The target is a GNAT family acetyltransferase from Pseudomonadota.

Target sequence: MPELTDPLKALLSFQHALQNRMVVPRPGELDPSVLVYADRPAGEPRFTYVRLEGLKVAALVNFTPSDPFEPGIPCYGIGYAVHQNFRGQGRAQSLVKAAIAELRNGLARNGIPIFHIEAIVGADNIASQHVAAATLSPDAKPGTDQYSGVPIFQYVRKIEPR

Starting binder: SLLEELLENLKDMLKEYAEYYADKHGASKEEKEAVLKLADEAAEEIYEALKVIKDFEKFQEFAYKLASKVLGKPLEKDEKQEIKGALLLMWENQ

Folding the sequences together gives this model.
Amino acid sequence: MPELTDPLKALLSFQHALQNRMVVPRPGELDPSVLVYADRPAGEPRFTYVRLEGLKVAALVNFTPSDPFEPGIPCYGIGYAVHQNFRGQGRAQSLVKAAIAELRNGLARNGIPIFHIEAIVGADNIASQHVAAATLSPDAKPGTDQYSGVPIFQYVRKIEPR
Amino acid sequence: SLLEELLENLKDMLKEYAEYYADKHGASKEEKEAVLKLADEAAEEIYEALKVIKDFEKFQEFAYKLASKVLGKPLEKDEKQEIKGALLLMWENQ
Repeated sequence: MPELTDPLKALLSFQHALQNRMVVPRPGELDPSVLVYADRPAGEPRFTYVRLEGLKVAALVNFTPSDPFEPGIPCYGIGYAVHQNFRGQGRAQSLVKAAIAELRNGLARNGIPIFHIEAIVGADNIASQHVAAATLSPDAKPGTDQYSGVPIFQYVRKIEPR
Repeated sequence: SLLEELLENLKDMLKEYAEYYADKHGASKEEKEAVLKLADEAAEEIYEALKVIKDFEKFQEFAYKLASKVLGKPLEKDEKQEIKGALLLMWENQ
């Protein structure tokens, strides 16, 4: 589902679903200012984390399954976006940190204490590269998107029990 | 009123998607302003159709046509679901 990999579109879609009462997220256990929603588009789990400004979704982070790096250790692809009206205030970085903490907490309760997070960021997307470097790994791995041929950077973080 | 709030939400939805697709296609500032105006007009037409169309599926099809024209593309499944949700709220509160 190509549109599900564009986090800005996911942000707008989630905002509209909220306004139309199609989804009812709950406050985060660790940070109640983060709203949490889980669903299963096309049968696969997706975890969504948002912060609001008034009636708008100011920032969104989501996690969807990705191919594992190690057998038995799940991997989640991360997407993140900030609403165009709310940019320039570090919202993506702040929400990514909070969302990773919430995901870790929830997955550990459900018997998944170890997992990877992967971000695939276009080489021309400097803002997203800064967020991934600050929240996942300072060590970007250069590569090429196998479908489009465009240059990308891969960031991977392994999450383990405290 | 609630119905007026629901109309404003529909306008916002159409404008935000119209702007998203316009930006994705490299639209000028003038082109973005034009498509935002079309989004407002489409939402107003949908609101007026609510008063005359007495079959929800026909109302929905009318609204989908206008939204697709504003976005310049066929509507995707998620876009249809979100628009339908807004239409149902308006339908139930007229």

All structures and binding outcomes here are computed predictions, not laboratory measurements.

## Position 13

The binder's M13, in helix 1, packs against target H16. What does M13F do?

Predicted affinity increases, and this variant becomes the current lead. F13 still meets H16, perhaps offering its ring a broader surface. Binder E5 gains a salt bridge to target R21, although hydrogen bonds from binder E16 and E82 to H16, and a backbone bond from E82 to target N20, disappear.

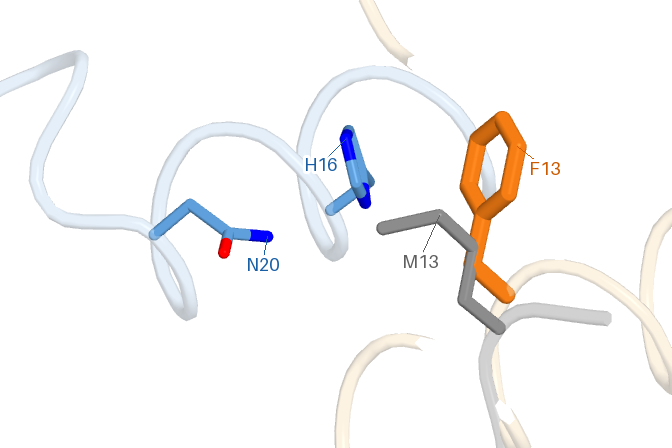
M13F beside target H16 and N20, with the old side chain gray, the new one orange and target residues blue. Here and below, any dashes link polar atoms that lie close in one sampled model; the text goes by what most predictions agree on, which may be fewer bonds.

## Positions 25, 78 and 92

Binder D78 grazes target P2, while H25 and E92 have no steady partner. Do H25E, D78E and E92Q matter?

The variant ranks about the same and is not kept. None of the new residues makes a lasting contact, and position 78 stays acidic, which may explain the tolerance.

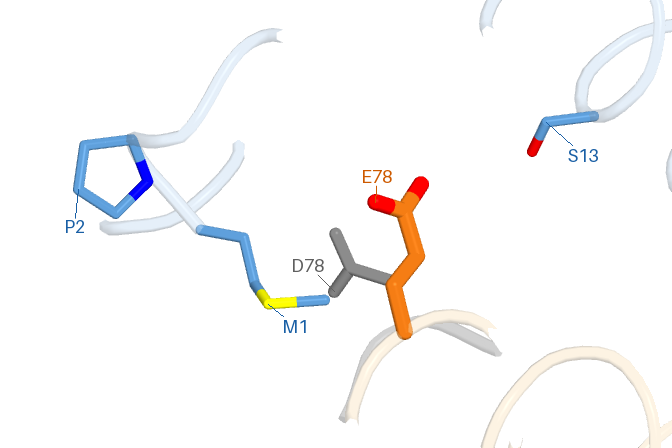
D78E with target M1, P2 and S13.

## Positions 1, 6 and 38

Of binder S1, L6 and L38, only L6 reaches the target, brushing N20. What follows from S1N, L6K and L38K?

Predicted affinity is lower. K6 sits near target R21, and binder E5 loses its salt bridge to that arginine. Repulsion between positive charges is a plausible cause.

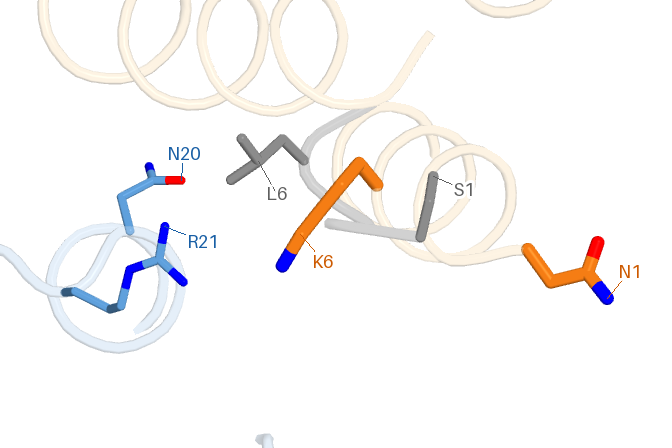
L6K and S1N with target N20 and R21.

## Positions 16, 20 and 89

Binder E16 hydrogen-bonds to target Q15 and H83 and pairs with K56. Binder Y20 lies against target D6, L8, K9 and L12, hydrogen-bonding to D6, and binder L89 rests on target N20. How do E16D, Y20F and L89V fare?

The modelled interface deteriorates sharply. The shorter D16 misses K56 and H83, F20 keeps its packing but has no hydroxyl for D6, and V89 hardly reaches N20. Any of these losses could contribute.

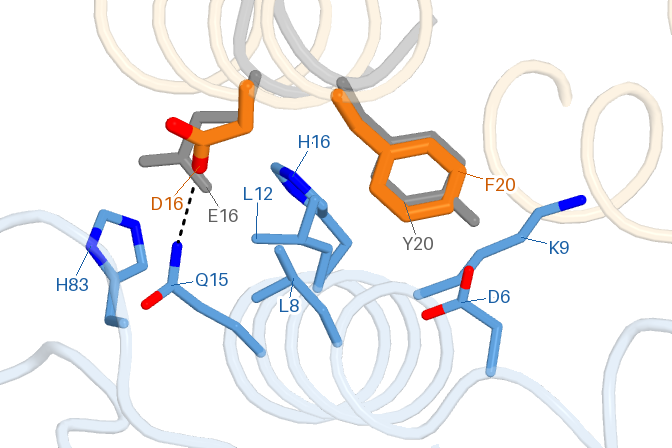
Y20F and E16D with target D6, L8, K9, L12, Q15, H16 and H83.

## Position 86

Binder A86, in helix 4, only skims target H16 and N20. What happens with A86Y?

This variant ranks far worse. Y86 hydrogen-bonds to target H16 and Q19, but the binder shifts, losing the salt bridge from E5 to target R21 and the packing of E79 on target K9. The ring may not fit among its present neighbours.

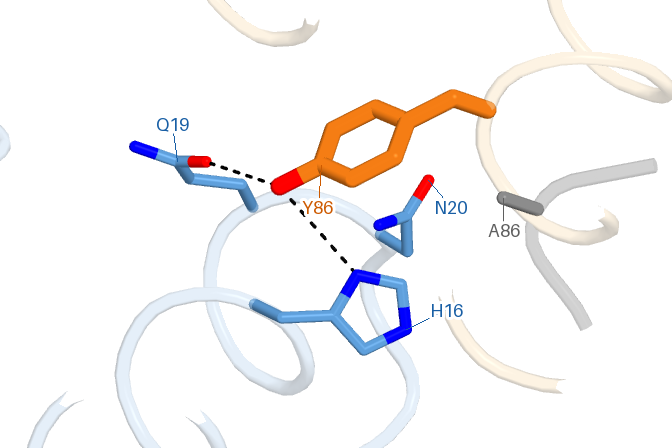
A86Y with target H16, Q19 and N20.

## Position 82

Binder E82 lies against target S13 and H16, hydrogen-bonding to S13. Does E82Q, which keeps the shape and removes the charge, change anything?

Predicted affinity decreases. Q82 makes the same contacts, so they do not explain the result; the charge itself may be useful.

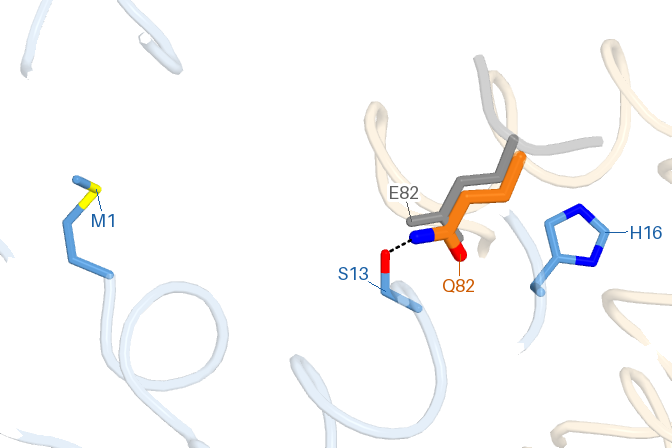
E82Q with target M1, S13 and H16.

## Positions 16, 20 and 89 again

Binder E16 reaches target K56, binder Y20 bonds to target D6, and binder L89 meets target N20. What of E16L, Y20R and L89E?

The variant ranks much worse, and no reliable binding arrangement emerges. Leucine cannot supply glutamate's polar bonds, and arginine would bring positive charge near target K9, both possible causes.

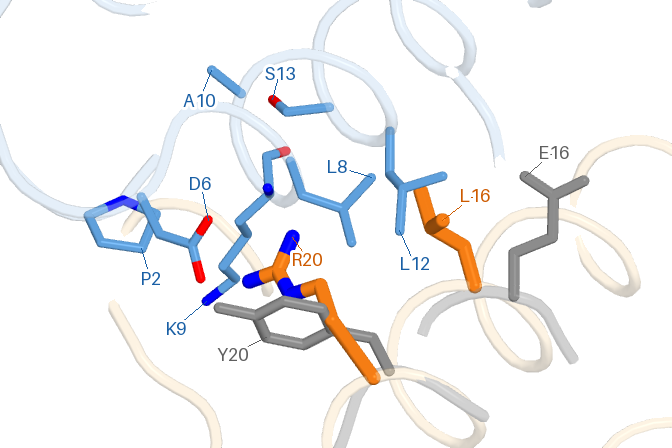
Y20R and E16L, overlaid on the current lead's pose, with target residues including D6, K9 and L12.

## Positions 17, 81 and 82

Binder Y17 packs against target L12, Q81 brushes target M22, and E82 bonds to target S13. Where do Y17N, Q81M and E82Q take the design?

Predicted affinity falls steeply. N17 leaves L12 and only grazes target K9, while Q82 loses S13. The missing aromatic packing probably adds to the cost of E82Q.

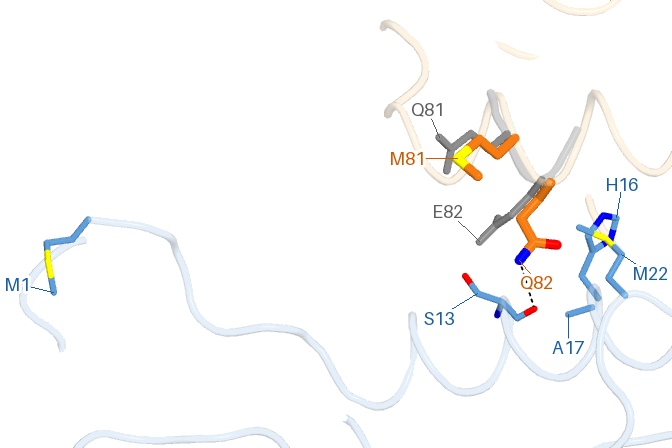
E82Q and Q81M with target M1, S13, H16, A17 and M22.

## Positions 13, 86 and 89

Binder F13 meets target H16, L89 meets target N20, and A86 lightly touches both. What do F13M, A86Y and L89A do together?

The modelled interface improves greatly, making this the current lead. Y86 hydrogen-bonds to target H16 and Q19, packs against N20 and makes a backbone bond with it, while A89 has no steady contact. Binder E16 regains its bond to H16, and binder Y17 bonds to the backbone of target S13.

Why should a tyrosine that ranked far worse alone suit this variant? Smaller or more flexible neighbours probably make room for it, though the roles of M13 and A89 cannot be separated.

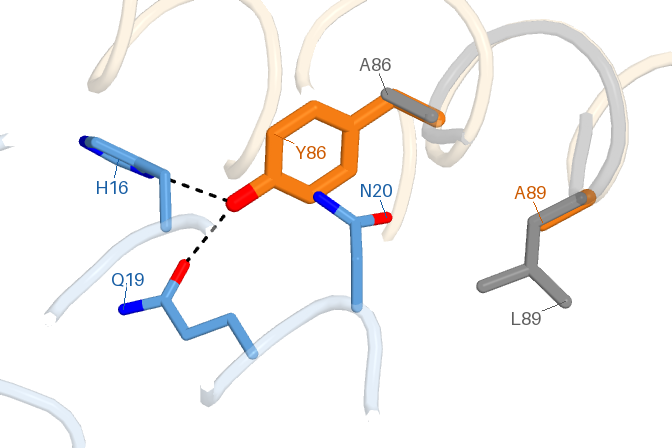
A86Y and L89A with target H16, Q19 and N20, the old binder overlaid on the new pose.

## Positions 16, 76 and 86

Binder E16 and E76 form salt bridges with target K56 and K9 respectively, and Y86 bonds to target H16, Q19 and N20. What comes of E16D, E76T and Y86Q?

Predicted affinity is much lower. Both salt bridges vanish, and Q86 holds only N20. A new hydrogen bond from binder E19 to target Q84 apparently cannot compensate.

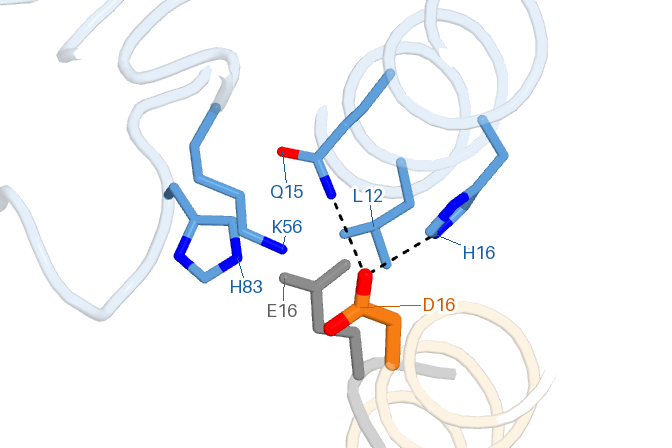
E16D with target L12, Q15, H16, K56 and H83.

## Position 78

Binder D78 now just brushes target S13. What is the effect of D78N?

The variant ranks far worse, and its placement on the target becomes uncertain. So light a contact cannot explain this. The negative charge may act at a distance, or stabilise the start of the binder's helix 4.

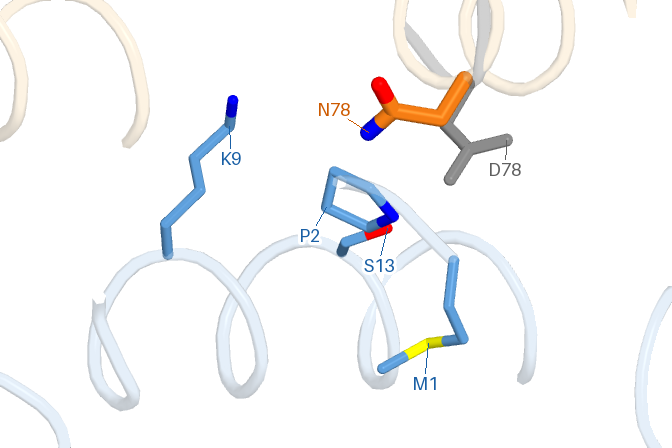
D78N, overlaid on the current lead's pose, with target M1, P2, K9 and S13.

## Position 76

From a loop, binder E76 pairs with target K9, as does binder E79 from helix 4. How does E76T fare alone?

Predicted affinity drops sharply. T76 has no steady target contact. With no other mutation involved, the lost salt bridge is the likely cause, even though E79 is still present.

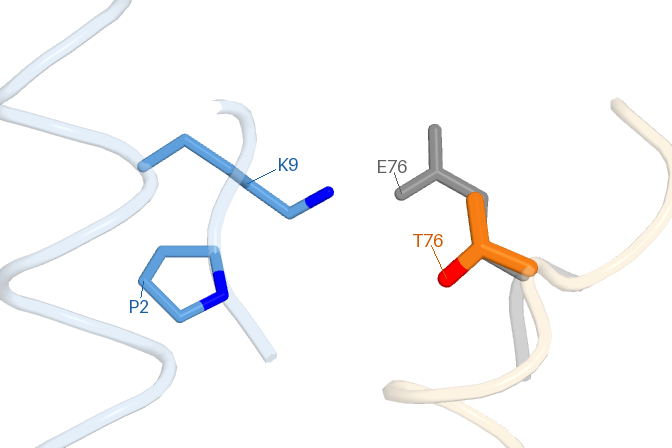
E76T with target P2 and K9.

## Position 78 again

What if D78W puts a large ring where the binder's aspartate skims target S13?

Predicted affinity is far lower, with no dependable pose. Bulk may contribute, but tryptophan and asparagine both remove the charge that glutamate preserved in an earlier variant, suggesting that this position needs an acid.

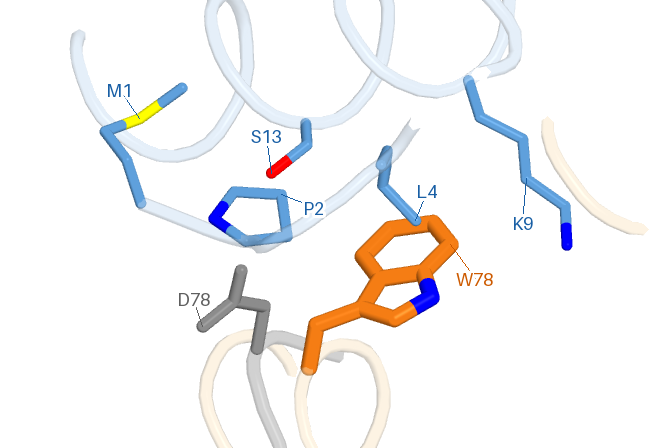
D78W with target M1, P2, L4, K9 and S13.

## Positions 20, 81 and 86

Binder Y20 covers target D6, L8, K9 and L12, Q81 grazes target M22, and Y86 spans target H16, Q19 and N20. How do Y20V, Q81N and Y86N rank?

They rank much worse, and the binder cannot be placed with confidence. Shrinking both tyrosines presumably removes packing and hydrogen bonds at two separate patches.

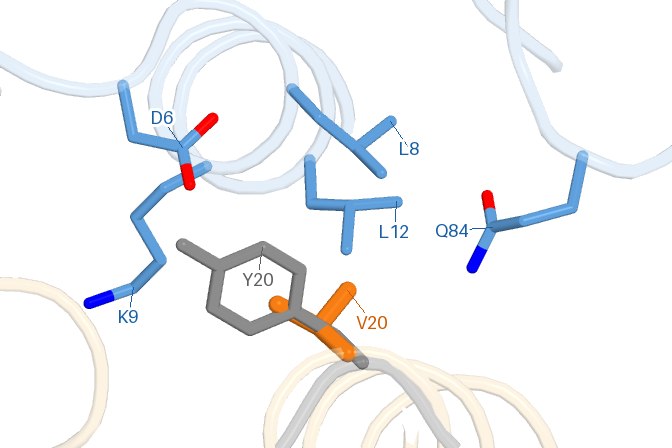
Y20V, overlaid on the current lead's pose, with target D6, L8, K9, L12 and Q84.

## Positions 17, 21 and 81

Binder Y17 lies against target K9 and L12, Y21 hydrogen-bonds to K9, and Q81 brushes target M22. What do Y17D, Y21F and Q81A bring?

Predicted affinity decreases greatly, and the pose is unresolved. Aspartate is probably a poor neighbour for the nonpolar L12, and phenylalanine lacks the hydroxyl that held K9.

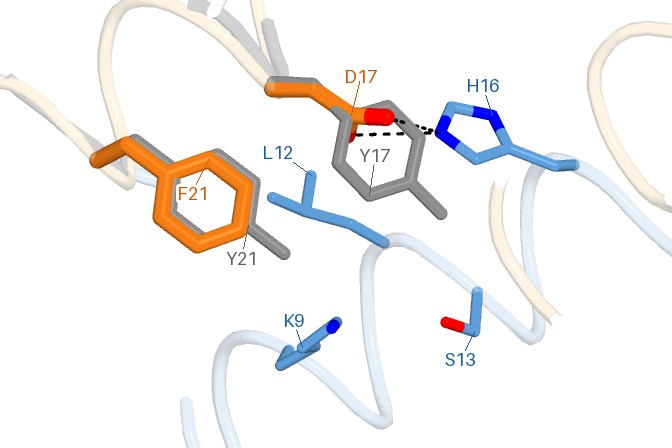
Y17D and Y21F with target K9, L12, S13 and H16.

## Positions 16, 71 and 86

Binder E16 pairs with target K56, Y86 bonds to target H16, Q19 and N20, and L71, in helix 3, has no steady target contact. What about E16D, L71P and Y86L?

The modelled interface deteriorates markedly. D16 keeps its hydrogen bonds but again misses K56, and L86 merely packs against N20. Proline may also disturb the helix, so the cause is not isolated.

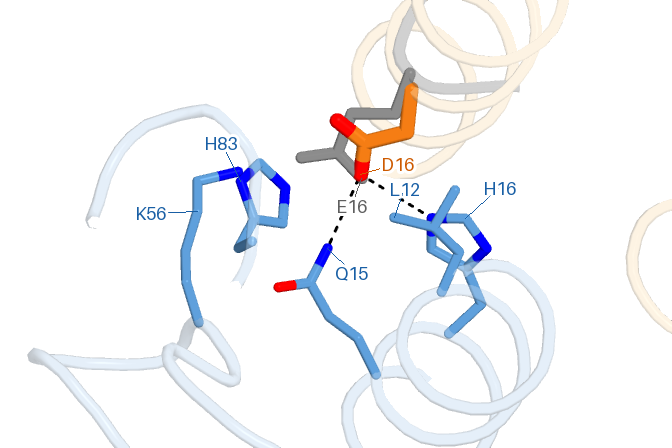
E16D with target L12, Q15, H16, K56 and H83.

## Positions 13, 16 and 86

Binder M13, E16 and Y86 all contact target H16. How does the design respond to M13T, E16H and Y86Q?

It ranks far worse, without a trustworthy pose. The mutations probably dismantle the surface around H16, and histidine cannot offer target K56 a negative charge.

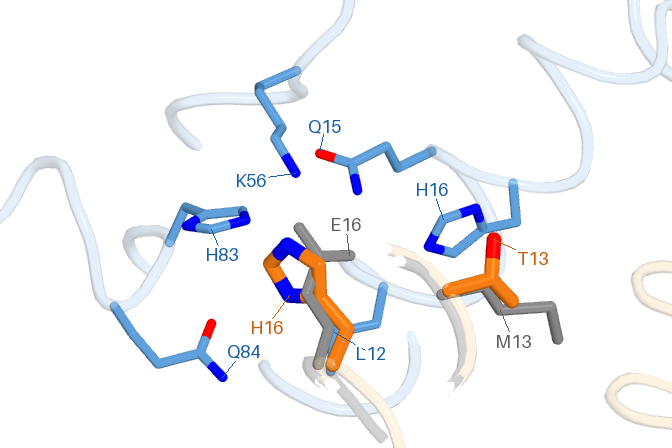
E16H and M13T, overlaid on the current lead's pose, with target residues including H16, K56 and H83.

## Positions 13, 19 and 79

Binder M13 rests on target H16, E19 grazes target Q84, and E79 pairs with target K9. What happens with M13Q, E19D and E79D?

Predicted affinity is much lower, and no clear pose emerges. Glutamine may pack less well on H16, and the shorter D79 may fall short of K9.

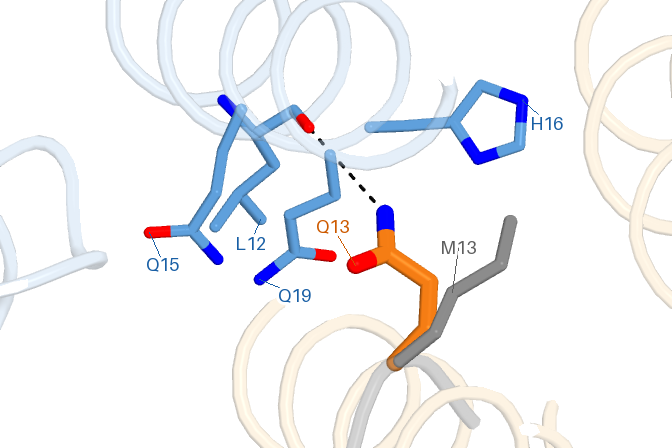
M13Q with target L12, Q15, H16 and Q19.

## What the target wants

The best design overall carries A86Y and L89A, with position 13 back at methionine. It ranks far better than the start, and its predicted interface is confident.

Final binder: SLLEELLENLKDMLKEYAEYYADKHGASKEEKEAVLKLADEAAEEIYEALKVIKDFEKFQEFAYKLASKVLGKPLEKDEKQEIKGYLLAMWENQ

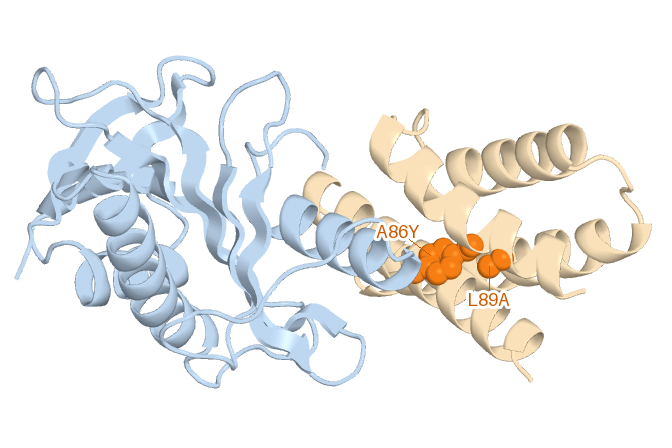
The final complex, with the target pale blue, the binder pale orange and side chains that differ from the start as orange spheres.

The predictions favor a binder whose helices 1 and 4 meet the target helix running from L8 to N20. Binder tyrosines 17, 20 and 21 gather around target K9, with Y17 and Y20 also covering L12 and Y20 bonding to D6. Target H16 meets binder M13, E16, E82 and Y86, and that tyrosine is favored in company with M13 and A89.

They also favor acids on the binder: D12 and the full length of E16 for target K56, and E76 and E79 for target K9. Single mutations support keeping the charge at 76, 78 and 82, whereas the evidence for 16, 17, 20, 21 and 79 comes from combined changes, and 12 is untested.

The models argue against neutralising these acids, shortening E16, shrinking the tyrosines, placing positive charge near target R21, or adding Y86 while both F13 and L89 remain.